# Mutating a minibinder against a bacterial response regulator

The target was a bacterial response regulator transcription factor.

Target sequence: MSEKKKILIIDDDKDYGEALRIVLESNGFAVDHVLNVDDGRKNVEQNRPDLIILDVMMDKHTDGFDFCYDLKHDEKCHKIPILMVTAVTEKTGFKFSPETDGEYLQADDYVAKPIPVAELLSRVNKLIA

Starting binder: QKSREELIEEIREMMEEFVEHFGKKYADKLAEIQRPIYIWFVLIFGEEFAEEVKRILREVAKKFGWPVIQ

Predicted structure:
Amino acid sequence: MSEKKKILIIDDDKDYGEALRIVLESNGFAVDHVLNVDDGRKNVEQNRPDLIILDVMMDKHTDGFDFCYDLKHDEKCHKIPILMVTAVTEKTGFKFSPETDGEYLQADDYVAKPIPVAELLSRVNKLIA
Amino acid sequence: QKSREELIEEIREMMEEFVEHFGKKYADKLAEIQRPIYIWFVLIFGEEFAEEVKRILREVAKKFGWPVIQ
Repeated sequence: MSEKKKILIIDDDKDYGEALRIVLESNGFAVDHVLNVDDGRKNVEQNRPDLIILDVMMDKHTDGFDFCYDLKHDEKCHKIPILMVTAVTEKTGFKFSPETDGEYLQADDYVAKPIPVAELLSRVNKLIA
Repeated sequence: QKSREELIEEIREMMEEFVEHFGKKYADKLAEIQRPIYIWFVLIFGEEFAEEVKRILREVAKKFGWPVIQ
């Protein structure tokens, strides 16, 4: 029986993903980091994470969307929260209406790189409940 | 660093990749997948590009024969 919450990081930037892993492991999480969505899918099947952190700008631009869409429409896995990591300067002016936009968002929250540690932990703790 | 025109061209290039790819993968869902795609692009490029993303999605979707949505 696992006592730690499990986080899966899907980010093809090896150094950045490992930096996130270090921070999260230091804060009591069990963390796996994979470099592509195919390995991410295998990890979900084998280890079912409690949270997924996903880089949206991987080498193949469609990979992040594919992964999120497939996961959110998977009967077994659709409840696993996804924190999206973007490469552009964060524009928190996205005003999603829960009534019209919430069902179309392929992720549960998002944050811009580089992620301040306090912001990372705050968003992770909110989602991983 | 990048100009507005350069970012608009990036949106178009990326949108063409999305529409071509998902036209093959989600052929039975073309109308319903367009709003998720729109939201994804606005999240990546920012709200200031929302109108450009919308216009480009319509143009590219039409080019690839997708249903036109409002």

Every structure and binding effect described here was a computational prediction, not a measurement.

## Trial 1

Under the binder mutations Lys25 to Ala and Pro36 to Lys, predicted binding was impaired. In helix 1, Lys25 had formed salt bridges with the target's Asp66 and Asp70, which alanine could not replace. In helix 2, Lys36 kept proline's packing against target Phe65, Tyr104 and Gln106 and added Tyr69. Binder Tyr26 also lost its hydrogen bond to Asp70, so poorer pairing with those acids may have mattered. The starting binder remained the working design.

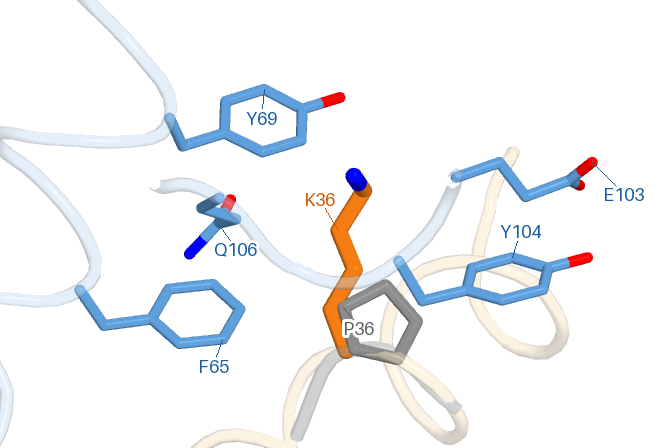
Pro36 to Lys near target Phe65, Tyr69 and Tyr104, with the old side chain gray, the new one orange and target residues blue. These views use one predicted model apiece and draw its polar contacts as dashes; the text counts only contacts that most of the models share.

## Trial 2

I'd call Lys25 to Tyr with Arg35 to Tyr a predicted loser for binding. Tyr25 found no lasting partner, giving up both salt bridges. Tyr35, in helix 2, still lay against target Tyr104 but lacked arginine's bridge to Asp101. Either mutation could have been responsible, though losing Lys25 echoed trial 1.

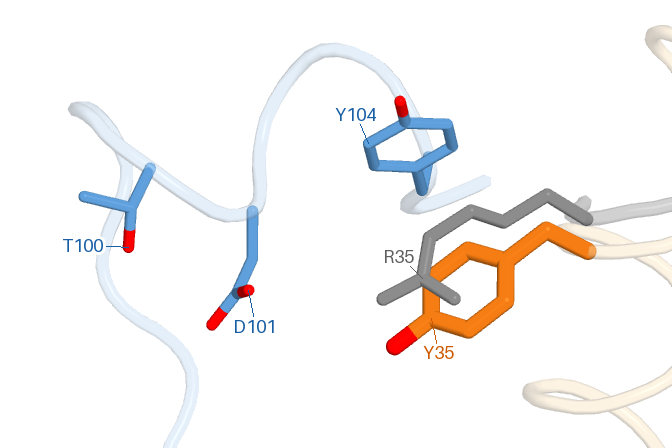
Arg35 to Tyr beside target Asp101 and Tyr104.

## Trial 3

In terms of predicted binding, Phe22 to Asp with Ile39 to Phe was a step backward from the working design. Phe22, in helix 1, had covered target Thr62, Phe65 and Asp66. Aspartate lost that packing and put a negative charge beside Asp66, probably the main cost. In helix 2, Phe39 kept contact with target Phe96 but exchanged Leu105 for Asp101 and Tyr104.

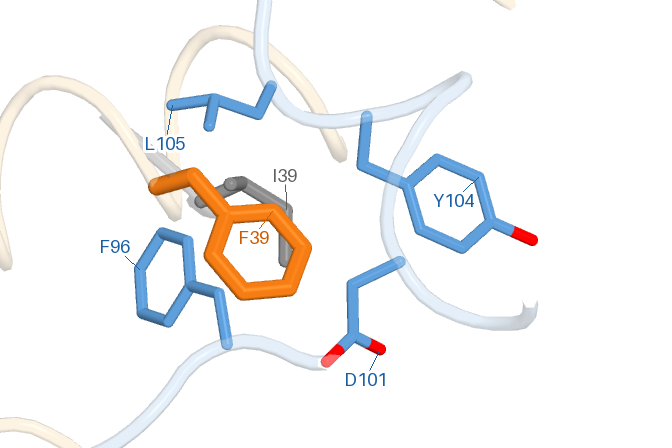
Ile39 to Phe among target Phe96, Asp101, Tyr104 and Leu105.

## Trial 4

Under Phe18 to Leu and Leu43 to Trp, modelled binding was severely impaired. Phe18 had rested against target His61, Thr62 and Phe65, and Leu43 against Met84, Phe94 and Tyr110. The variant could not be placed reliably, so a gap under helix 1 or crowding under helix 2 was only a guess.

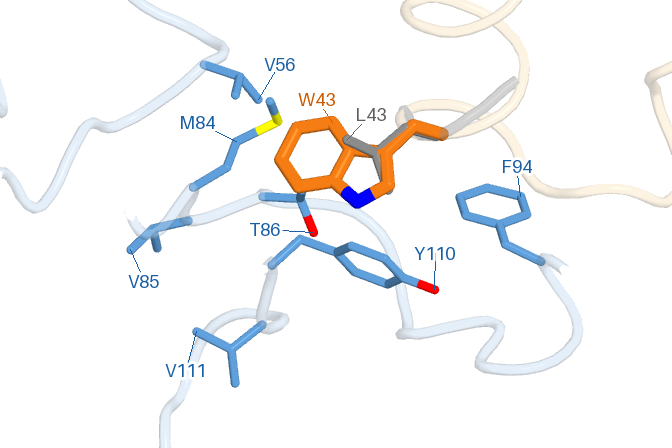
Leu43 to Trp, overlaid on the working design's pose, near target Met84, Phe94 and Tyr110.

## Trial 5

Glu17 to Tyr with Pro36 to Leu was a loser for computed binding. Tyr17, in helix 1, touched target His61 and Thr62 but dropped glutamate's hydrogen bond to His61. Leu36 traded target Gln106 for Tyr69, while binder Ile33 came off Phe65 and Arg35 lost its salt bridge. The larger side chain may have unseated helix 2 a little.

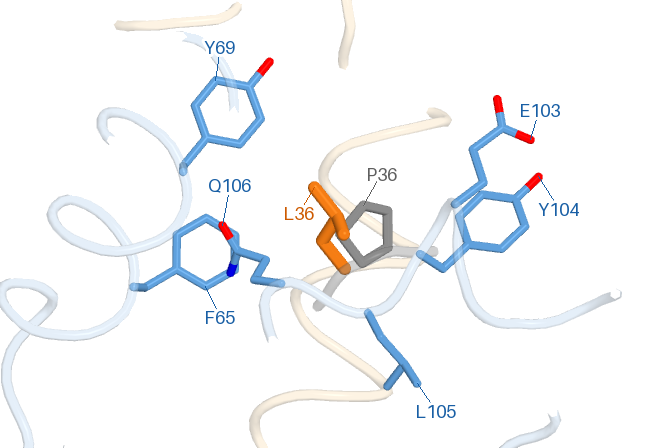
Pro36 to Leu near target Phe65, Tyr69, Tyr104 and Gln106.

## Trial 6

His21 to Glu with Trp40 to Tyr was a step down from the working design in predicted binding. In helix 1, Glu21 gained a salt bridge to target Lys60 but replaced histidine's hydrogen bond to Asp66 with a likely repulsion. In helix 2, Tyr40 kept tryptophan's contacts with target Val56, Gly64, Phe65 and Met84, lost Cys68, and hydrogen-bonded to the Phe65 backbone.

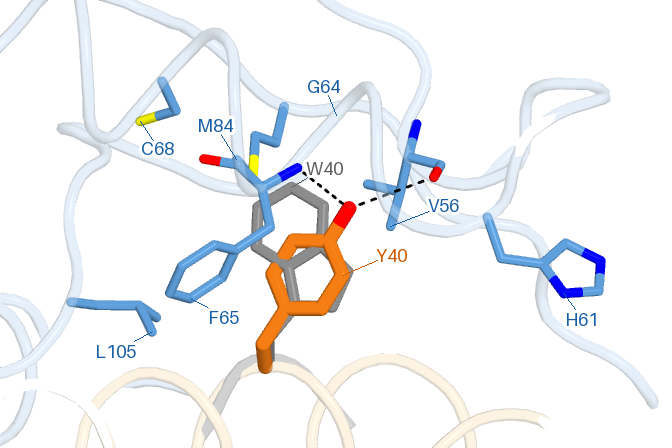
Trp40 to Tyr among target Val56, Phe65, Cys68 and Met84.

## Trial 7

With His21 to Arg and Trp40 to Val, predicted binding was greatly impaired, and no trustworthy pose emerged. Valine was presumably too small for the largely hydrophobic pocket that tryptophan had filled. Arginine may also have disturbed histidine's contacts with target Thr62 and Asp66.

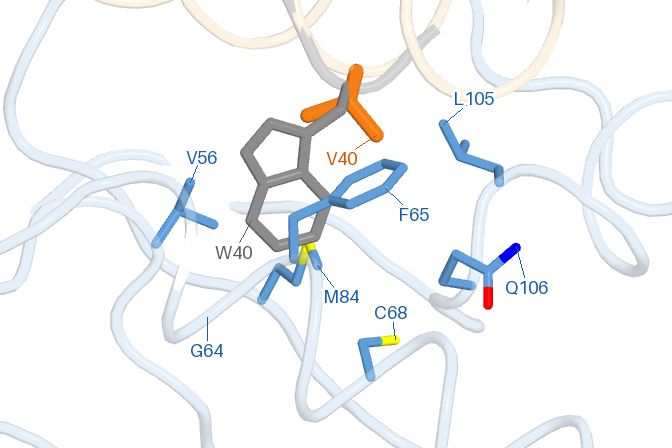
Trp40 to Val with target Val56, Phe65, Cys68 and Met84.

## Trial 8

I'd call Arg35 to Met with Ile37 to Phe a predicted winner for binding. Met35 stayed against target Tyr104 without the bridge to Asp101, while Phe37, also in helix 2, met target Phe65 as isoleucine had. Better nonpolar packing on these two rings was plausible, but neither mutation gained a partner or was tested alone. Both entered the working design.

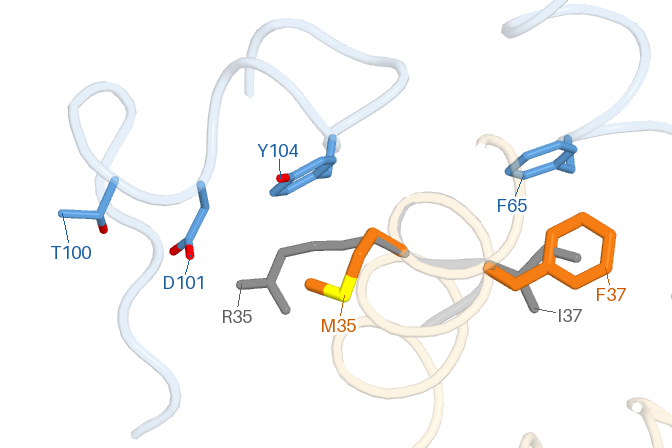
Arg35 to Met and Ile37 to Phe near target Phe65, Asp101 and Tyr104.

## Trial 9

For modelled binding, Pro36 to Asp with Ile44 to Met was a step backward from the new working design. Asp36 hydrogen-bonded to the backbone of target Leu105, but burying a charge beside Phe65 and Tyr104 may have cost more than that repaid. Further along helix 2, Met44 kept target Met57 and lost Val88, and binder Leu43 came away from Phe94.

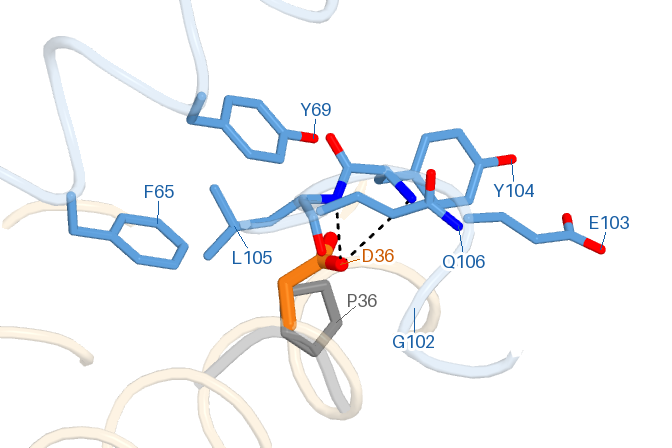
Pro36 to Asp beside target Phe65, Tyr104 and Leu105.

## Trial 10

Under Met35 to Lys and Trp40 to Tyr, computed binding was impaired. Tyr40 again exchanged contact with target Cys68 for a backbone hydrogen bond. Lys35 touched target Tyr104 just as methionine had, so the contacts explained little, though an uncharged side chain may have suited that ring better.

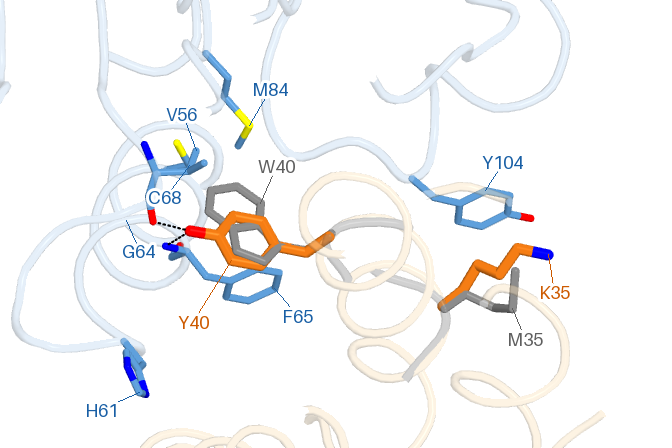
Met35 to Lys and Trp40 to Tyr with target Phe65, Cys68 and Tyr104.

## Trial 11

Pro36 to Gln with Trp40 to Tyr came out a loser for predicted binding. Gln36 hydrogen-bonded to target Gln106, and Tyr40 to the backbones of Val56 and Phe65, again without reaching Cys68. Polar groups must shed water to enter an interface, which may be why the extra hydrogen bonds did not pay.

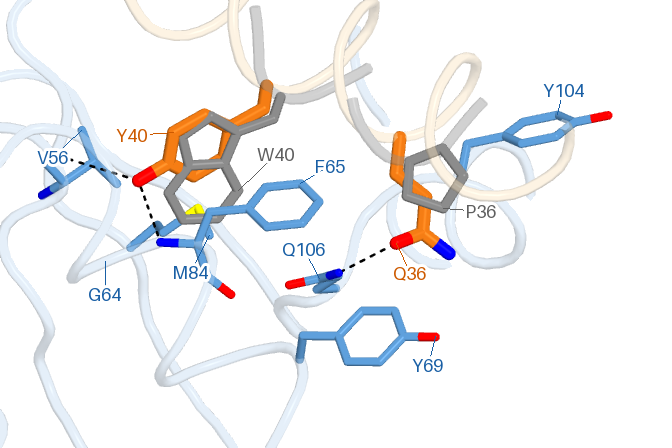
Pro36 to Gln and Trp40 to Tyr near target Val56, Phe65 and Gln106.

## Trial 12

In terms of predicted binding, Phe22 to Ile with Tyr26 to Glu was a long step backward. Tyr26, in the loop after helix 1, had leaned on target Tyr69 and hydrogen-bonded to Asp70. Without a dependable pose, I could only suspect the loss of two aromatic rings and the new acid near target Asp66 and Asp70.

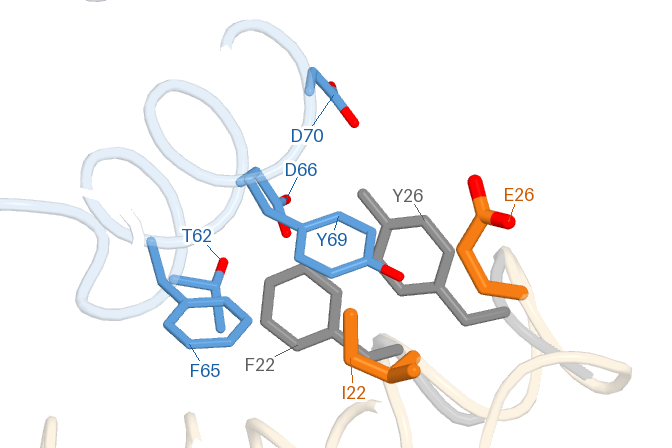
Phe22 to Ile and Tyr26 to Glu with target Phe65, Asp66, Tyr69 and Asp70.

## Trial 13

Under Tyr38 to Val and Ala50 to Arg, predicted binding was improved. Ala50, in helix 3, had made no lasting contact, whereas the longer, positive arginine formed a salt bridge with target Asp101. Binder Glu47 also gained contact with target Lys95. Position 38 engaged the target neither before nor after, so the bridge was the likelier explanation, though it was not isolated. Both mutations joined the working design.

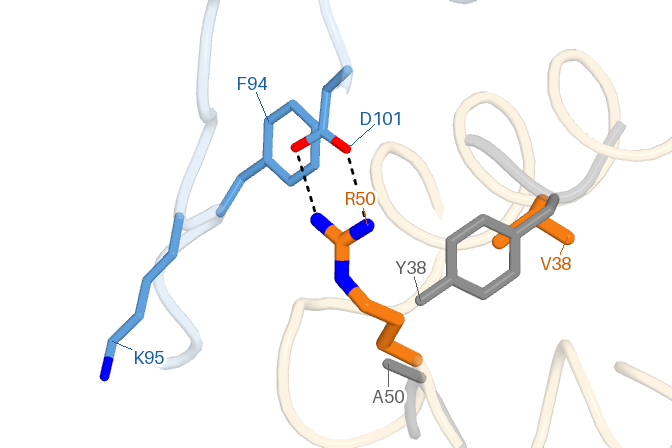
Tyr38 to Val and Ala50 to Arg with target Phe94, Lys95 and Asp101.

## Trial 14

I'd call Pro36 to Leu with Trp40 to Tyr a loser for modelled binding. Leu36 added target Tyr69 to proline's partners, Phe65 and Tyr104. Tyr40 made its usual trade, and binder Lys25 stopped packing against target Asp66. Every replacement of Pro36 had accompanied a loss, suggesting that its compact ring fitted best.

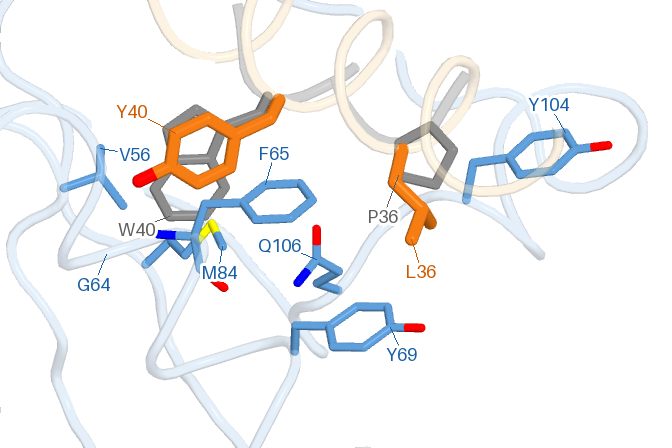
Pro36 to Leu and Trp40 to Tyr near target Phe65, Tyr69 and Tyr104.

## Trial 15

For predicted binding, Lys29 to Asp with Trp40 to Tyr was neither a gain nor a loss, and the working design stayed unchanged. Loop residue 29 only grazed target Tyr69 in either form. Tyr40 again lost target Cys68 and bonded to the Phe65 backbone, while binder Ile39 and Leu43 picked up target Phe96 and Thr86, respectively. Tyrosine thus seemed tolerable, casting suspicion on its earlier companion mutations.

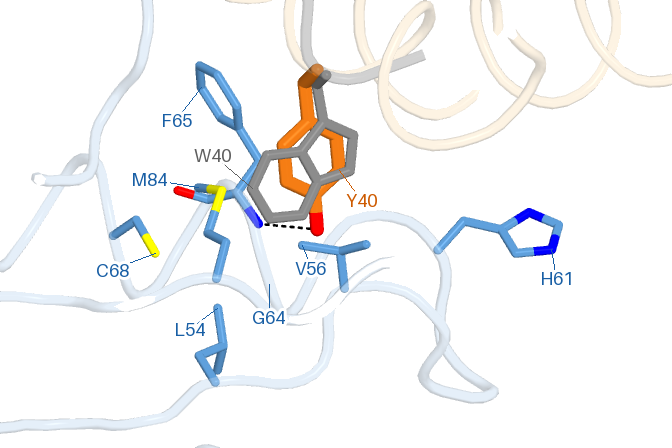
Trp40 to Tyr beside target Val56, Gly64, Phe65 and Cys68.

## Trial 16

With His21 to Glu and Trp40 to Tyr, now on the updated working design, computed binding was impaired again. Glu21 bridged to target Lys60 and still touched Thr62, but histidine's hydrogen bond to Asp66 was gone. Since Tyr40 made the same contacts as in trial 15, Glu21 was the likelier cause.

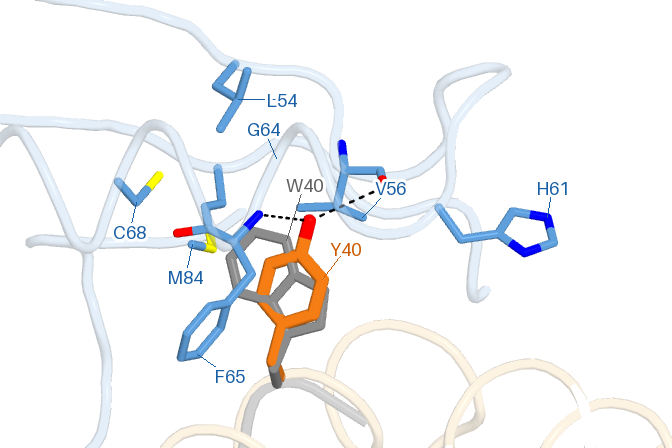
Trp40 to Tyr near target Leu54, Val56, Phe65 and Met84.

## Trial 17

Ile39 to Gly with Trp40 to Tyr was a heavy loser for predicted binding. Ile39 had nestled against target Asp101, Tyr104 and Leu105, whereas glycine merely brushed the last two, and binder Pro36 lost Tyr104 as well. Tyr40 remained in its pocket. Glycine probably did most of the damage, by removing packing and perhaps loosening helix 2.

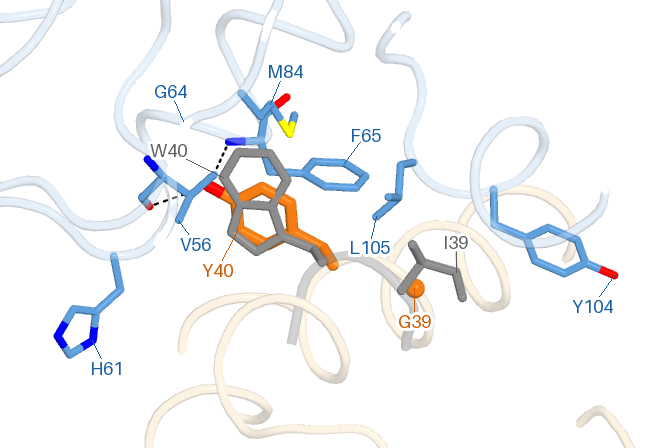
Ile39 to Gly and Trp40 to Tyr with target Phe65, Tyr104 and Leu105.

## The final design and what the target wants

The best design carried Arg35 to Met, Ile37 to Phe, Tyr38 to Val and Ala50 to Arg, and its predicted binding was far better than the starting binder's.

Final sequence: QKSREELIEEIREMMEEFVEHFGKKYADKLAEIQMPFVIWFVLIFGEEFREEVKRILREVAKKFGWPVIQ

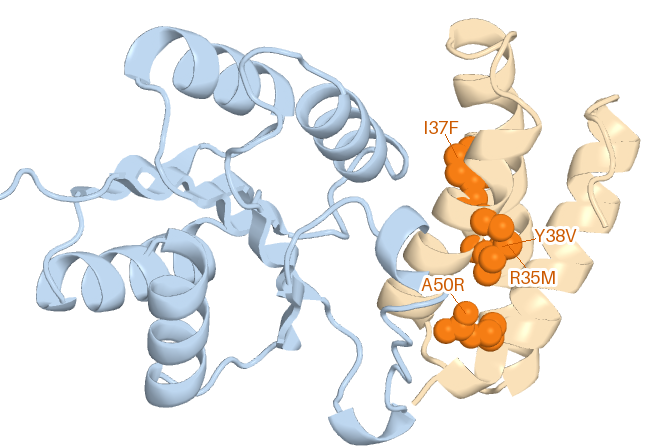
The final complex, with the target pale blue, the binder pale orange and the mutated side chains as orange spheres.

Because mutations came in pairs, preferences at single positions were inferences. The predictions favored a hydrophobic center on the binder: aromatic Phe18, Phe22 and Phe37 around target Phe65, compact Pro36, and a large ring at 40, where tyrosine seemed tolerated in place of tryptophan. Medium-sized nonpolar side chains at 35, 39 and 43 covered target Tyr104, Leu105 and Phe94.

Around that center, they favored hydrogen-bond donors and positive charges facing the target's acids: binder His21, Lys25 and Tyr26 for Asp66 and Asp70, and binder Arg50 for Asp101. They disfavored designs with acids at 21, 22 or 26, replacements for Pro36, small residues at 39 or 40, or leucine at 18 combined with tryptophan at 43.